Antibody recognition of an EthD domain-containing protein

An arginine stands at the middle of the site on this EthD domain-containing protein from Paraburkholderia sacchari. The surface around it is mostly helical, with a run of acidic side chains on one side and a leucine-bearing nonpolar patch on the other.

Target sequence: MFTAVILMKRKDGTTREEFLDYYRDRHGPLMVTLMKDKGLVSYEHFPLNLDAYPGLHLSPEAKEWDAVSIYTYESQQKCEECWSIPEVIVDSQNFMNQTTMITIPVDRRMVFP

Starting antibody Fv: VH: QVQLTESGPGLVAPSQSLSITCTVSGFSLTDNSVHWVRQPPGKGLEWLVVIYVGGSKFYNSALKSRLSISKDNSKSQVFLKMNSLQTDDTAMYYCARGHVMDYWGQGTTLTVSS VL: DIELTQSPATLSVTPGDSVSLSCRASQSVAELLHWYQQKSHESPRLLIKYADELESGIPSRFSGSGSGTDFTLSINSVETEDFGMYFCQQSFGIDYTFGGGTKLEIK

Predicted structure:
């Protein structure tokens, strides 16, 4: 199992609404279609919701980001193969800023239940 | 039960504007996008526009200058406007649900005639 | 815009025949190619989504295949209720587009 966390900012000149709509209705379904038979195990979207929790301590840097994606693949090799698919690269350019994207490989641990 | 119902003026003179309403039931506009598609008599289908859950819009590039779309989530209604109508805008106008357009309305006929 | 070319324009068959309808895209649409049926005086009905996924409630005699630029809708043993128009549609491009349609008619 190989898990990666992706932090992303919306494409310059777009609104958060445009970003979130594309992410949900265009990008997400395309990624599933391209990857479900190529080792994708799970794919999760976490749009940032910084205004929903008044009083929660937030780092100022959190306001720079628009969403988090978490991908889990059968292996690192499967992940790299999937992310090299030309249609993945083309579609990502339609809604997000690829130059500022942060990729973070992680060890997934279920601490609770 | 998922339903979409279009309503419009039926007959309009050239150079006037079209205003049509899609009323939906069995699903929420806060969870689903809505598309407009038209079909001239005896011809194929032409996609016009989508309005997404968050209210963002993508228009058919060839028609963008003449189209506008809006919605009222609380009334379950989507509104399409098309300006500067010509006779070749005569068509059946459909609204459809979701990014794969899995449910369609019955359509409403627009005739543009002097 | 991504152009979709459907062939043949008309297909005349006898009930019980098996048929294939072609849709070719001017550039890759990955698997974001969908098929609709439209009978006379009716709204389009989704048959196949994402090239090969049968929509719920659609008979299993319908199937789809293809990826990239070349797609096929197959009907195994055509029934009398299957006559009508068939359209492909792509959702990869910013502008959604439809093919020109294939008419399936009784021979």
């Amino acid at each position: 199992m190989f898990t990666a966390v992706i932090l992303m900012k919306r494409k310059d000149g777009t609104t958060r609404e445009e970003f979130l709509d594309y992410y949900r209705d265009r990008h997400g379904p395309l990624m599933v279609t391209l990857m479900k038979d190529k080792g994708l195990v799970s794919y999760e979207h976490f749009p940032l919701n910084l205004d929903a929790y008044p009083g929660l301590h937030l780092s100022p840097e959190a306001k720079e980001w628009d969403a988090v994606s978490i991908y889990t693949y059968e292996s690192q090799q499967k992940c790299e193969e999937c992310w090299s698919i030309p249609e993945v690269i083309v579609d990502s350019q339609n809604f997000m800023n690829q130059t500022t994207m942060i990729t973070i490989p992680v060890d997934r641990r279920m601490v609770f239940p | 039960q998922v339903q979409l119902t279009e309503s419009g003026p039926g007959l309009v003179a050239p150079s006037q504007s079209l205003s049509i309403t899609c009323t939906v039931s069995g699903f929420s506009l806060t969870d689903n996008s809505v598309h407009w598609v038209r079909q001239p008599p005896g011809k194929g289908l032409e996609w016009l526009v989508v309005i997404y859950v968050g209210g963002s819009k993508f228009y058919n590039s060839a028609l963008k200058s003449r189209l506008s779309i809006s919605k009222d989530n609380s009334k379950s209604q989507v509104f399409l406007k098309m300006n500067s109508l010509q006779t070749d805008d005569t068509a059946m106008y459909y609204c459809a649900r979701g990014h794969v357009m899995d449910y369609w309305g019955q359509g409403t006929t627009l005739t543009v005639s002097s | 815009d991504i152009e979709l070319t459907q062939s043949p324009a008309t297909l005349s068959v006898t009930p019980g025949d098996s048929v294939s309808l072609s849709c070719r895209a001017s550039q890759s649409v990955a698997e974001l190619l969908h098929w609709y049926q439209q009978k006379s005086h009716e709204s389009p009905r989704l048959l196949i989504k994402y090239a090969d996924e049968l929509e719920s409630g659609i008979p299993s005699r319908f199937s789809g295949s293809g990826s990239g630029t070349d797609f096929t809708l197959s009907i195994n043993s055509v029934e009398t209720e299957d006559f009508g128009m068939y359209f492909c549609q792509q959702s990869f491009g910013i502008d959604y587009t439809f093919g020109g349609g294939t008419k399936l008619e009784i021979k």

All structures and binding effects described here are predicted by computation, and none is measured. Residues are numbered sequentially along each chain.

In the starting model the arginine, target R26, hydrogen-bonds to heavy-chain Y52 and the backbone of light-chain G93. The heavy chain covers target E18, D21 and D25, while the light chain meets target L30, T33, K36 and E87. Each variant is made from, and compared with, the parent sequence, meaning the best design so far.

1. Heavy-chain N32H with light-chain V29I/I94T scores far below the parent sequence. The original residues contribute little direct contact: heavy-chain N32 grazes target R24, light-chain I94 grazes target Y22, R26 and N94, and light-chain V29 has no lasting partner. The variant cannot be placed reliably on the target, and these sparse contacts do not explain why.

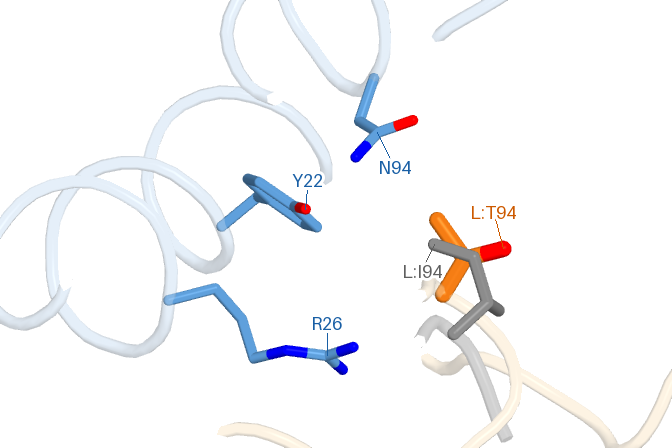
Light-chain I94T near target Y22, R26 and N94, with the old side chain gray, the new one orange and target residues blue. Only one of the repeated predictions is pictured each time, with dashes for its possible hydrogen bonds; the discussion ignores those that don't recur across predictions.

2. With heavy-chain Y52H, the modelled interaction gets stronger, and the edit is carried forward. Tyrosine at this CDR-H2 position lies against target D21 and D25 and bonds to R26, whereas histidine keeps only the D25 contact. Nearby, heavy-chain S56 gains a hydrogen bond to D25 and heavy-chain F58 reaches D21, while the loop gives up its backbone bonds to D21 and its contact with E18. The benefit may come from this resettling rather than from histidine itself.

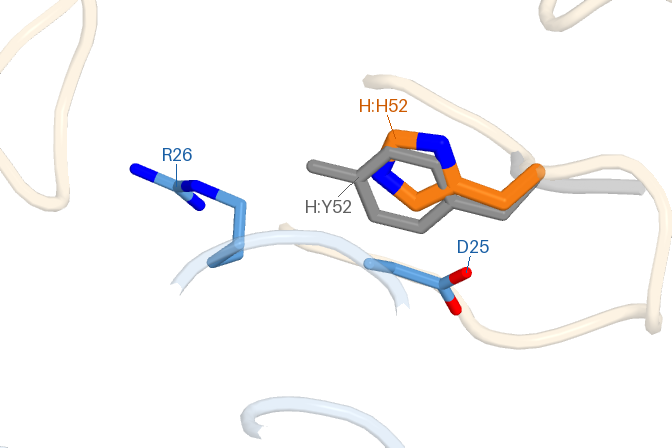
Heavy-chain Y52H beside target D25 and R26, with the old binder laid onto the new pose.

3. Light-chain L32A makes the modelled interaction much weaker. The CDR-L1 leucine rests on target L30 and T33, and with alanine no dependable binding geometry emerges. A methyl group is probably too short to cover this patch.

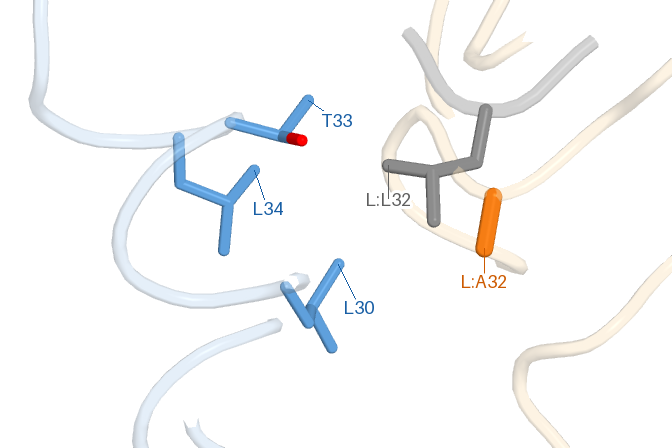
Light-chain L32A beside target L30, T33 and L34.

4. Light-chain Y50M/F92Y/Y96F scores far below the parent sequence. Before the edits, Y50 contacts target T33, F92 sits against target L30, E87 and V90, and Y96 brushes target R26. Afterward the arrangement of the complex is uncertain, and this variant alone cannot say which aromatic replacement is responsible.

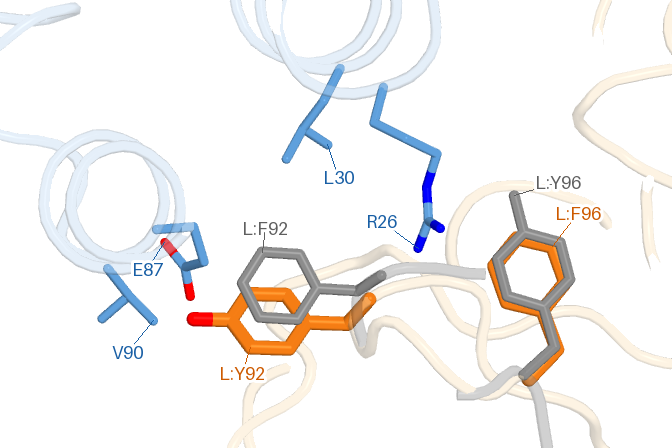
Light-chain F92Y/Y96F with target R26, L30, E87 and V90.

5. Combining heavy-chain F58A with light-chain L32F/Y96L greatly weakens the modelled interaction. The antibody adopts a different pose. Heavy-chain F58 lies against target D21, Y22 and R26, but the alanine only skims target S84. Light-chain F32 meets target L30, L34 and E87 in place of L30 and T33, and light-chain L96 moves from the edge of target R26 to P86. Removing rings in two places and adding one elsewhere plausibly spoils the original fit.

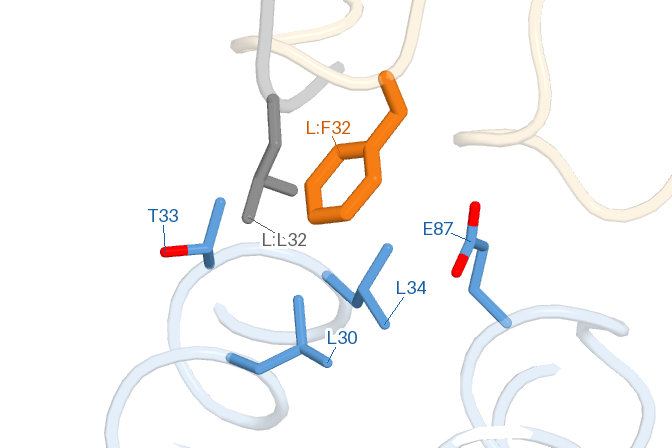
Light-chain L32F with target L30, T33, L34 and E87.

6. Heavy-chain G54Q with light-chain V29K/I94N scores far below the parent sequence. Light-chain I94, in CDR-L3, now rests against target N94 and bonds through its backbone to R26, while the other two positions make only glancing contact. The variant has no well-defined pose. Replacing nonpolar side chains with polar ones may unsettle the light-chain loops, though the edits cannot be separated.

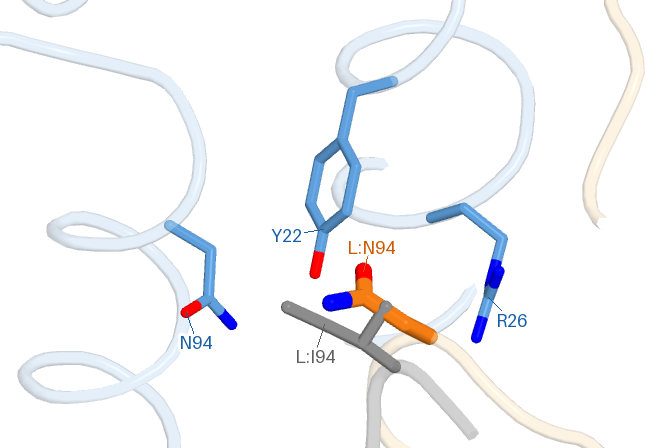
Light-chain I94N near target Y22, R26 and N94.

7. With light-chain L32M, the modelled interaction gets much weaker. Leucine's contact with target L30 and T33 again gives way to an uncertain placement. Methionine is nonpolar and similar in size, so the patch appears to favor leucine's branched shape as well as its hydrophobicity.

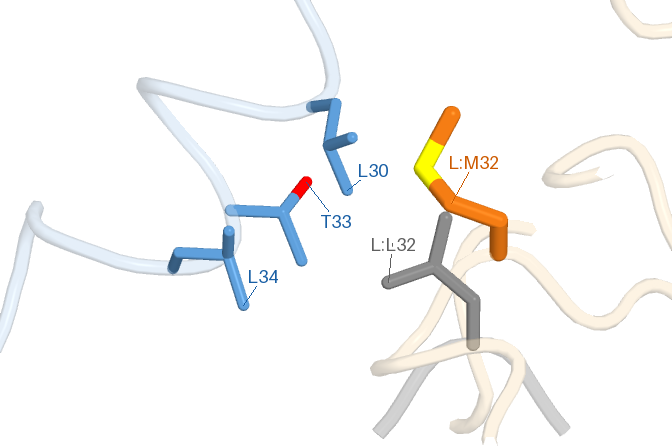
Light-chain L32M beside target L30, T33 and L34.

8. Heavy-chain S56G scores about level with the parent sequence and is not adopted. The serine contacts target D21 and hydrogen-bonds to D25, whereas glycine merely brushes D21, R24 and D25. Light-chain Y96 meanwhile settles against target R26. The serine's bond may be worth little in competition with water, or the new contact may offset its loss.

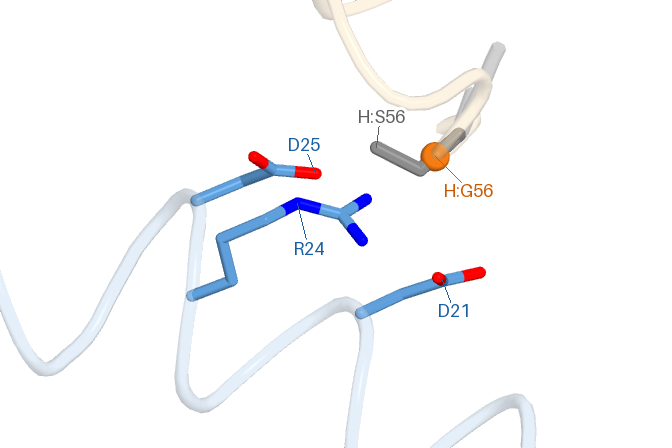
Heavy-chain S56G near target D21, R24 and D25.

9. Light-chain G93R leaves the modelled interaction far weaker. The glycine backbone hydrogen-bonds to target R26, and the variant yields no trustworthy pose. An arginine here would bring bulk and like charge close to R26, and it might also prevent a backbone turn that glycine allows.

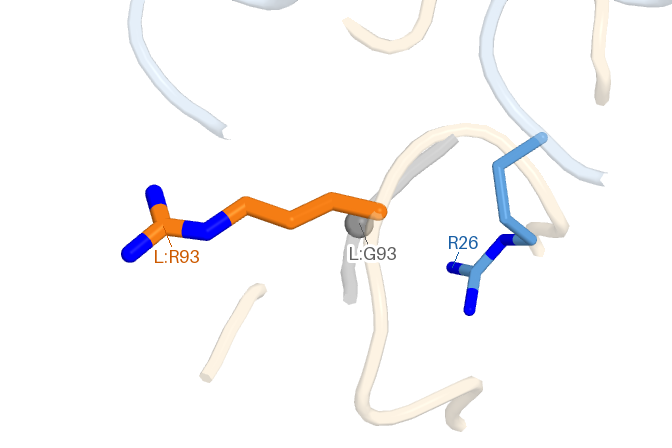
Light-chain G93R beside target R26, with the variant laid onto the earlier design's pose.

10. Light-chain F92Y on its own scores far below the parent sequence. Phenylalanine fits against target L30, E87 and V90, but with tyrosine the antibody cannot be positioned with confidence. The added hydroxyl probably lacks room or a suitable partner. This edit could be enough to account for variant 4.

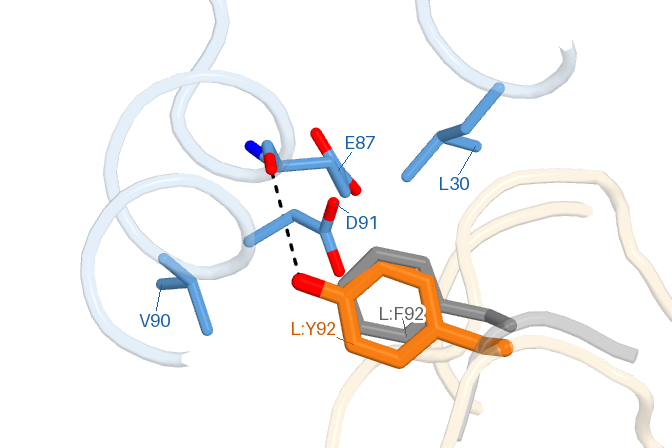
Light-chain F92Y among target L30, E87, V90 and D91.

11. Heavy-chain H99T strengthens the modelled interaction and joins Y52H in the parent sequence. The CDR-H3 histidine only grazes target D25 and P29, and threonine makes no persistent contact in this model. The contacts do not explain the gain, although a smaller residue may be easier to accommodate.

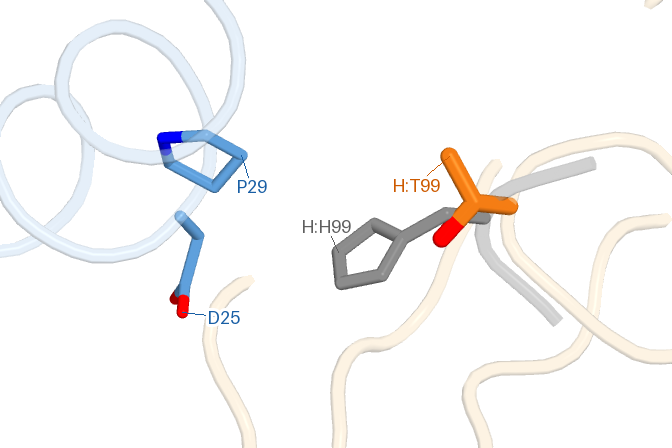
Heavy-chain H99T near target D25 and P29.

12. With light-chain Y50N/F92S/I94P, the modelled interaction becomes much weaker. The edits remove the ring that meets target T33 and the ring that meets L30, E87 and V90. They also put a constraining proline where the backbone bonds to target R26. No reliable pose remains, and any of these changes could contribute.

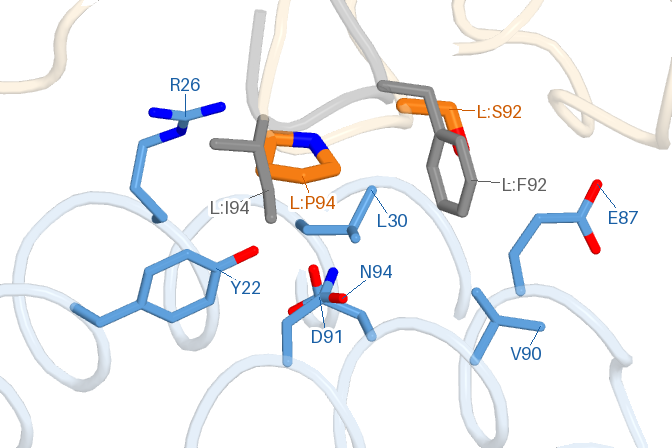
Light-chain F92S/I94P with target Y22, R26, L30, E87, V90 and N94.

13. Heavy-chain N32Y/H52Y/G54R scores above the parent sequence and replaces it. Where glycine has no steady partner, R54 lies along target E17, L20 and D21 and bonds through its backbone to D21. Its long, positively charged side chain plausibly suits this acidic edge. The restored Y52 contacts target D21 and D25 and bonds again to R26, while Y32 just reaches target R24. Heavy-chain D31 and V53 also engage R24, and heavy-chain S56 regains E18 but loses its bond to D25. Target R26 loses its contact with heavy-chain F58 and its bond to light-chain I94. The gain belongs to the edits together, so it does not establish tyrosine as better than histidine at position 52.

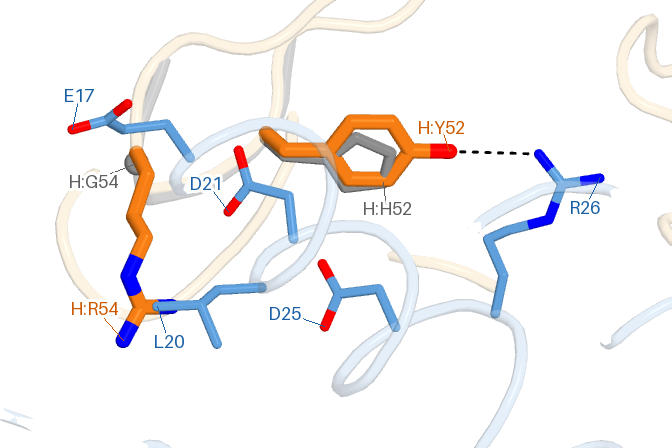
Heavy-chain H52Y/G54R with target E17, L20, D21, D25 and R26, the old binder laid onto the new pose.

14. Heavy-chain S56Q with light-chain G93R/Y96W gives a far weaker modelled interaction. In the parent sequence, heavy-chain S56 bonds to target D21 through both side chain and backbone, while light-chain G93 bonds to target R26 and Y96 lightly touches it. All the replacements are larger, and the pose becomes uncertain. G93R, already damaging alone, is a likely contributor.

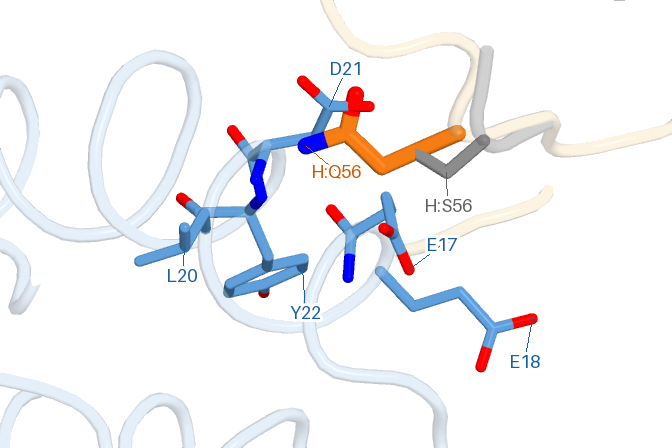
Heavy-chain S56Q near target E17, E18, L20, D21 and Y22, with the variant laid onto the earlier design's pose.

15. Heavy-chain S33H/S56A with light-chain Y50M scores far below the parent sequence. Some contacts become closer: heavy-chain H33 hydrogen-bonds to target D25, which serine only skims, and light-chain M50 rests on target T33. Heavy-chain A56 keeps the backbone bond to target D21 but lacks the hydroxyl bond, and target Y22 loses both heavy-chain F58 and light-chain I94. These losses may outweigh the new contacts.

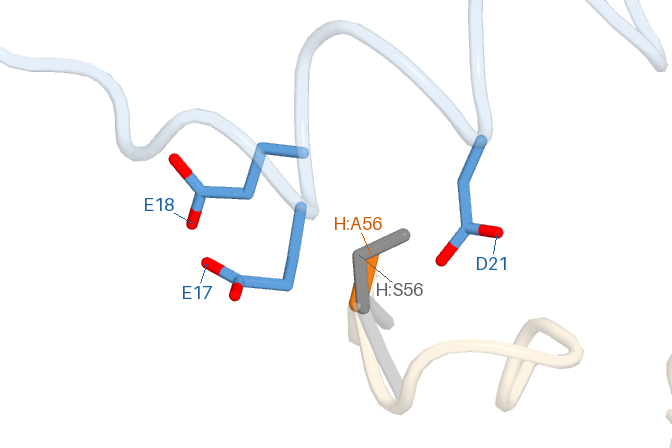
Heavy-chain S56A beside target E17, E18 and D21.

The best design overall is variant 13, which scores far above the start and has a confidently predicted interface. Its net edits are heavy-chain N32Y/G54R/H99T, with the light chain unchanged.

Final sequence: VH: QVQLTESGPGLVAPSQSLSITCTVSGFSLTDYSVHWVRQPPGKGLEWLVVIYVRGSKFYNSALKSRLSISKDNSKSQVFLKMNSLQTDDTAMYYCARGTVMDYWGQGTTLTVSS VL: DIELTQSPATLSVTPGDSVSLSCRASQSVAELLHWYQQKSHESPRLLIKYADELESGIPSRFSGSGSGTDFTLSINSVETEDFGMYFCQQSFGIDYTFGGGTKLEIK

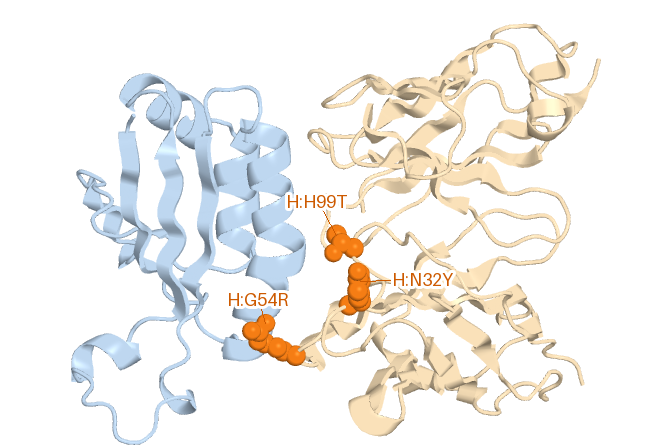
The final complex, with the target pale blue, the binder pale orange and side chains that differ from the start as orange spheres.

The predictions favor a binder that surrounds target R26 with backbone hydrogen bonds from light-chain S91, F92 and G93, and covers the patch around target L30 with light-chain L32 and F92. These positions appear to need a close fit: leucine rather than alanine or methionine at 32, phenylalanine rather than tyrosine at 92, and glycine rather than arginine at 93.

Along the acidic helix, the favored heavy-chain combination has a ring at 52, arginine at 54 and a small residue at 56, together with threonine at 99, which bonds to the backbone of target D25 in the final model. Nonpolar heavy-chain F58 and light-chain I94 cover target Y22, though the evidence for them comes only from combined edits. The models leave room for change on the heavy-chain side, but disfavor crowding target R26 or reshaping the side chains that meet target L30.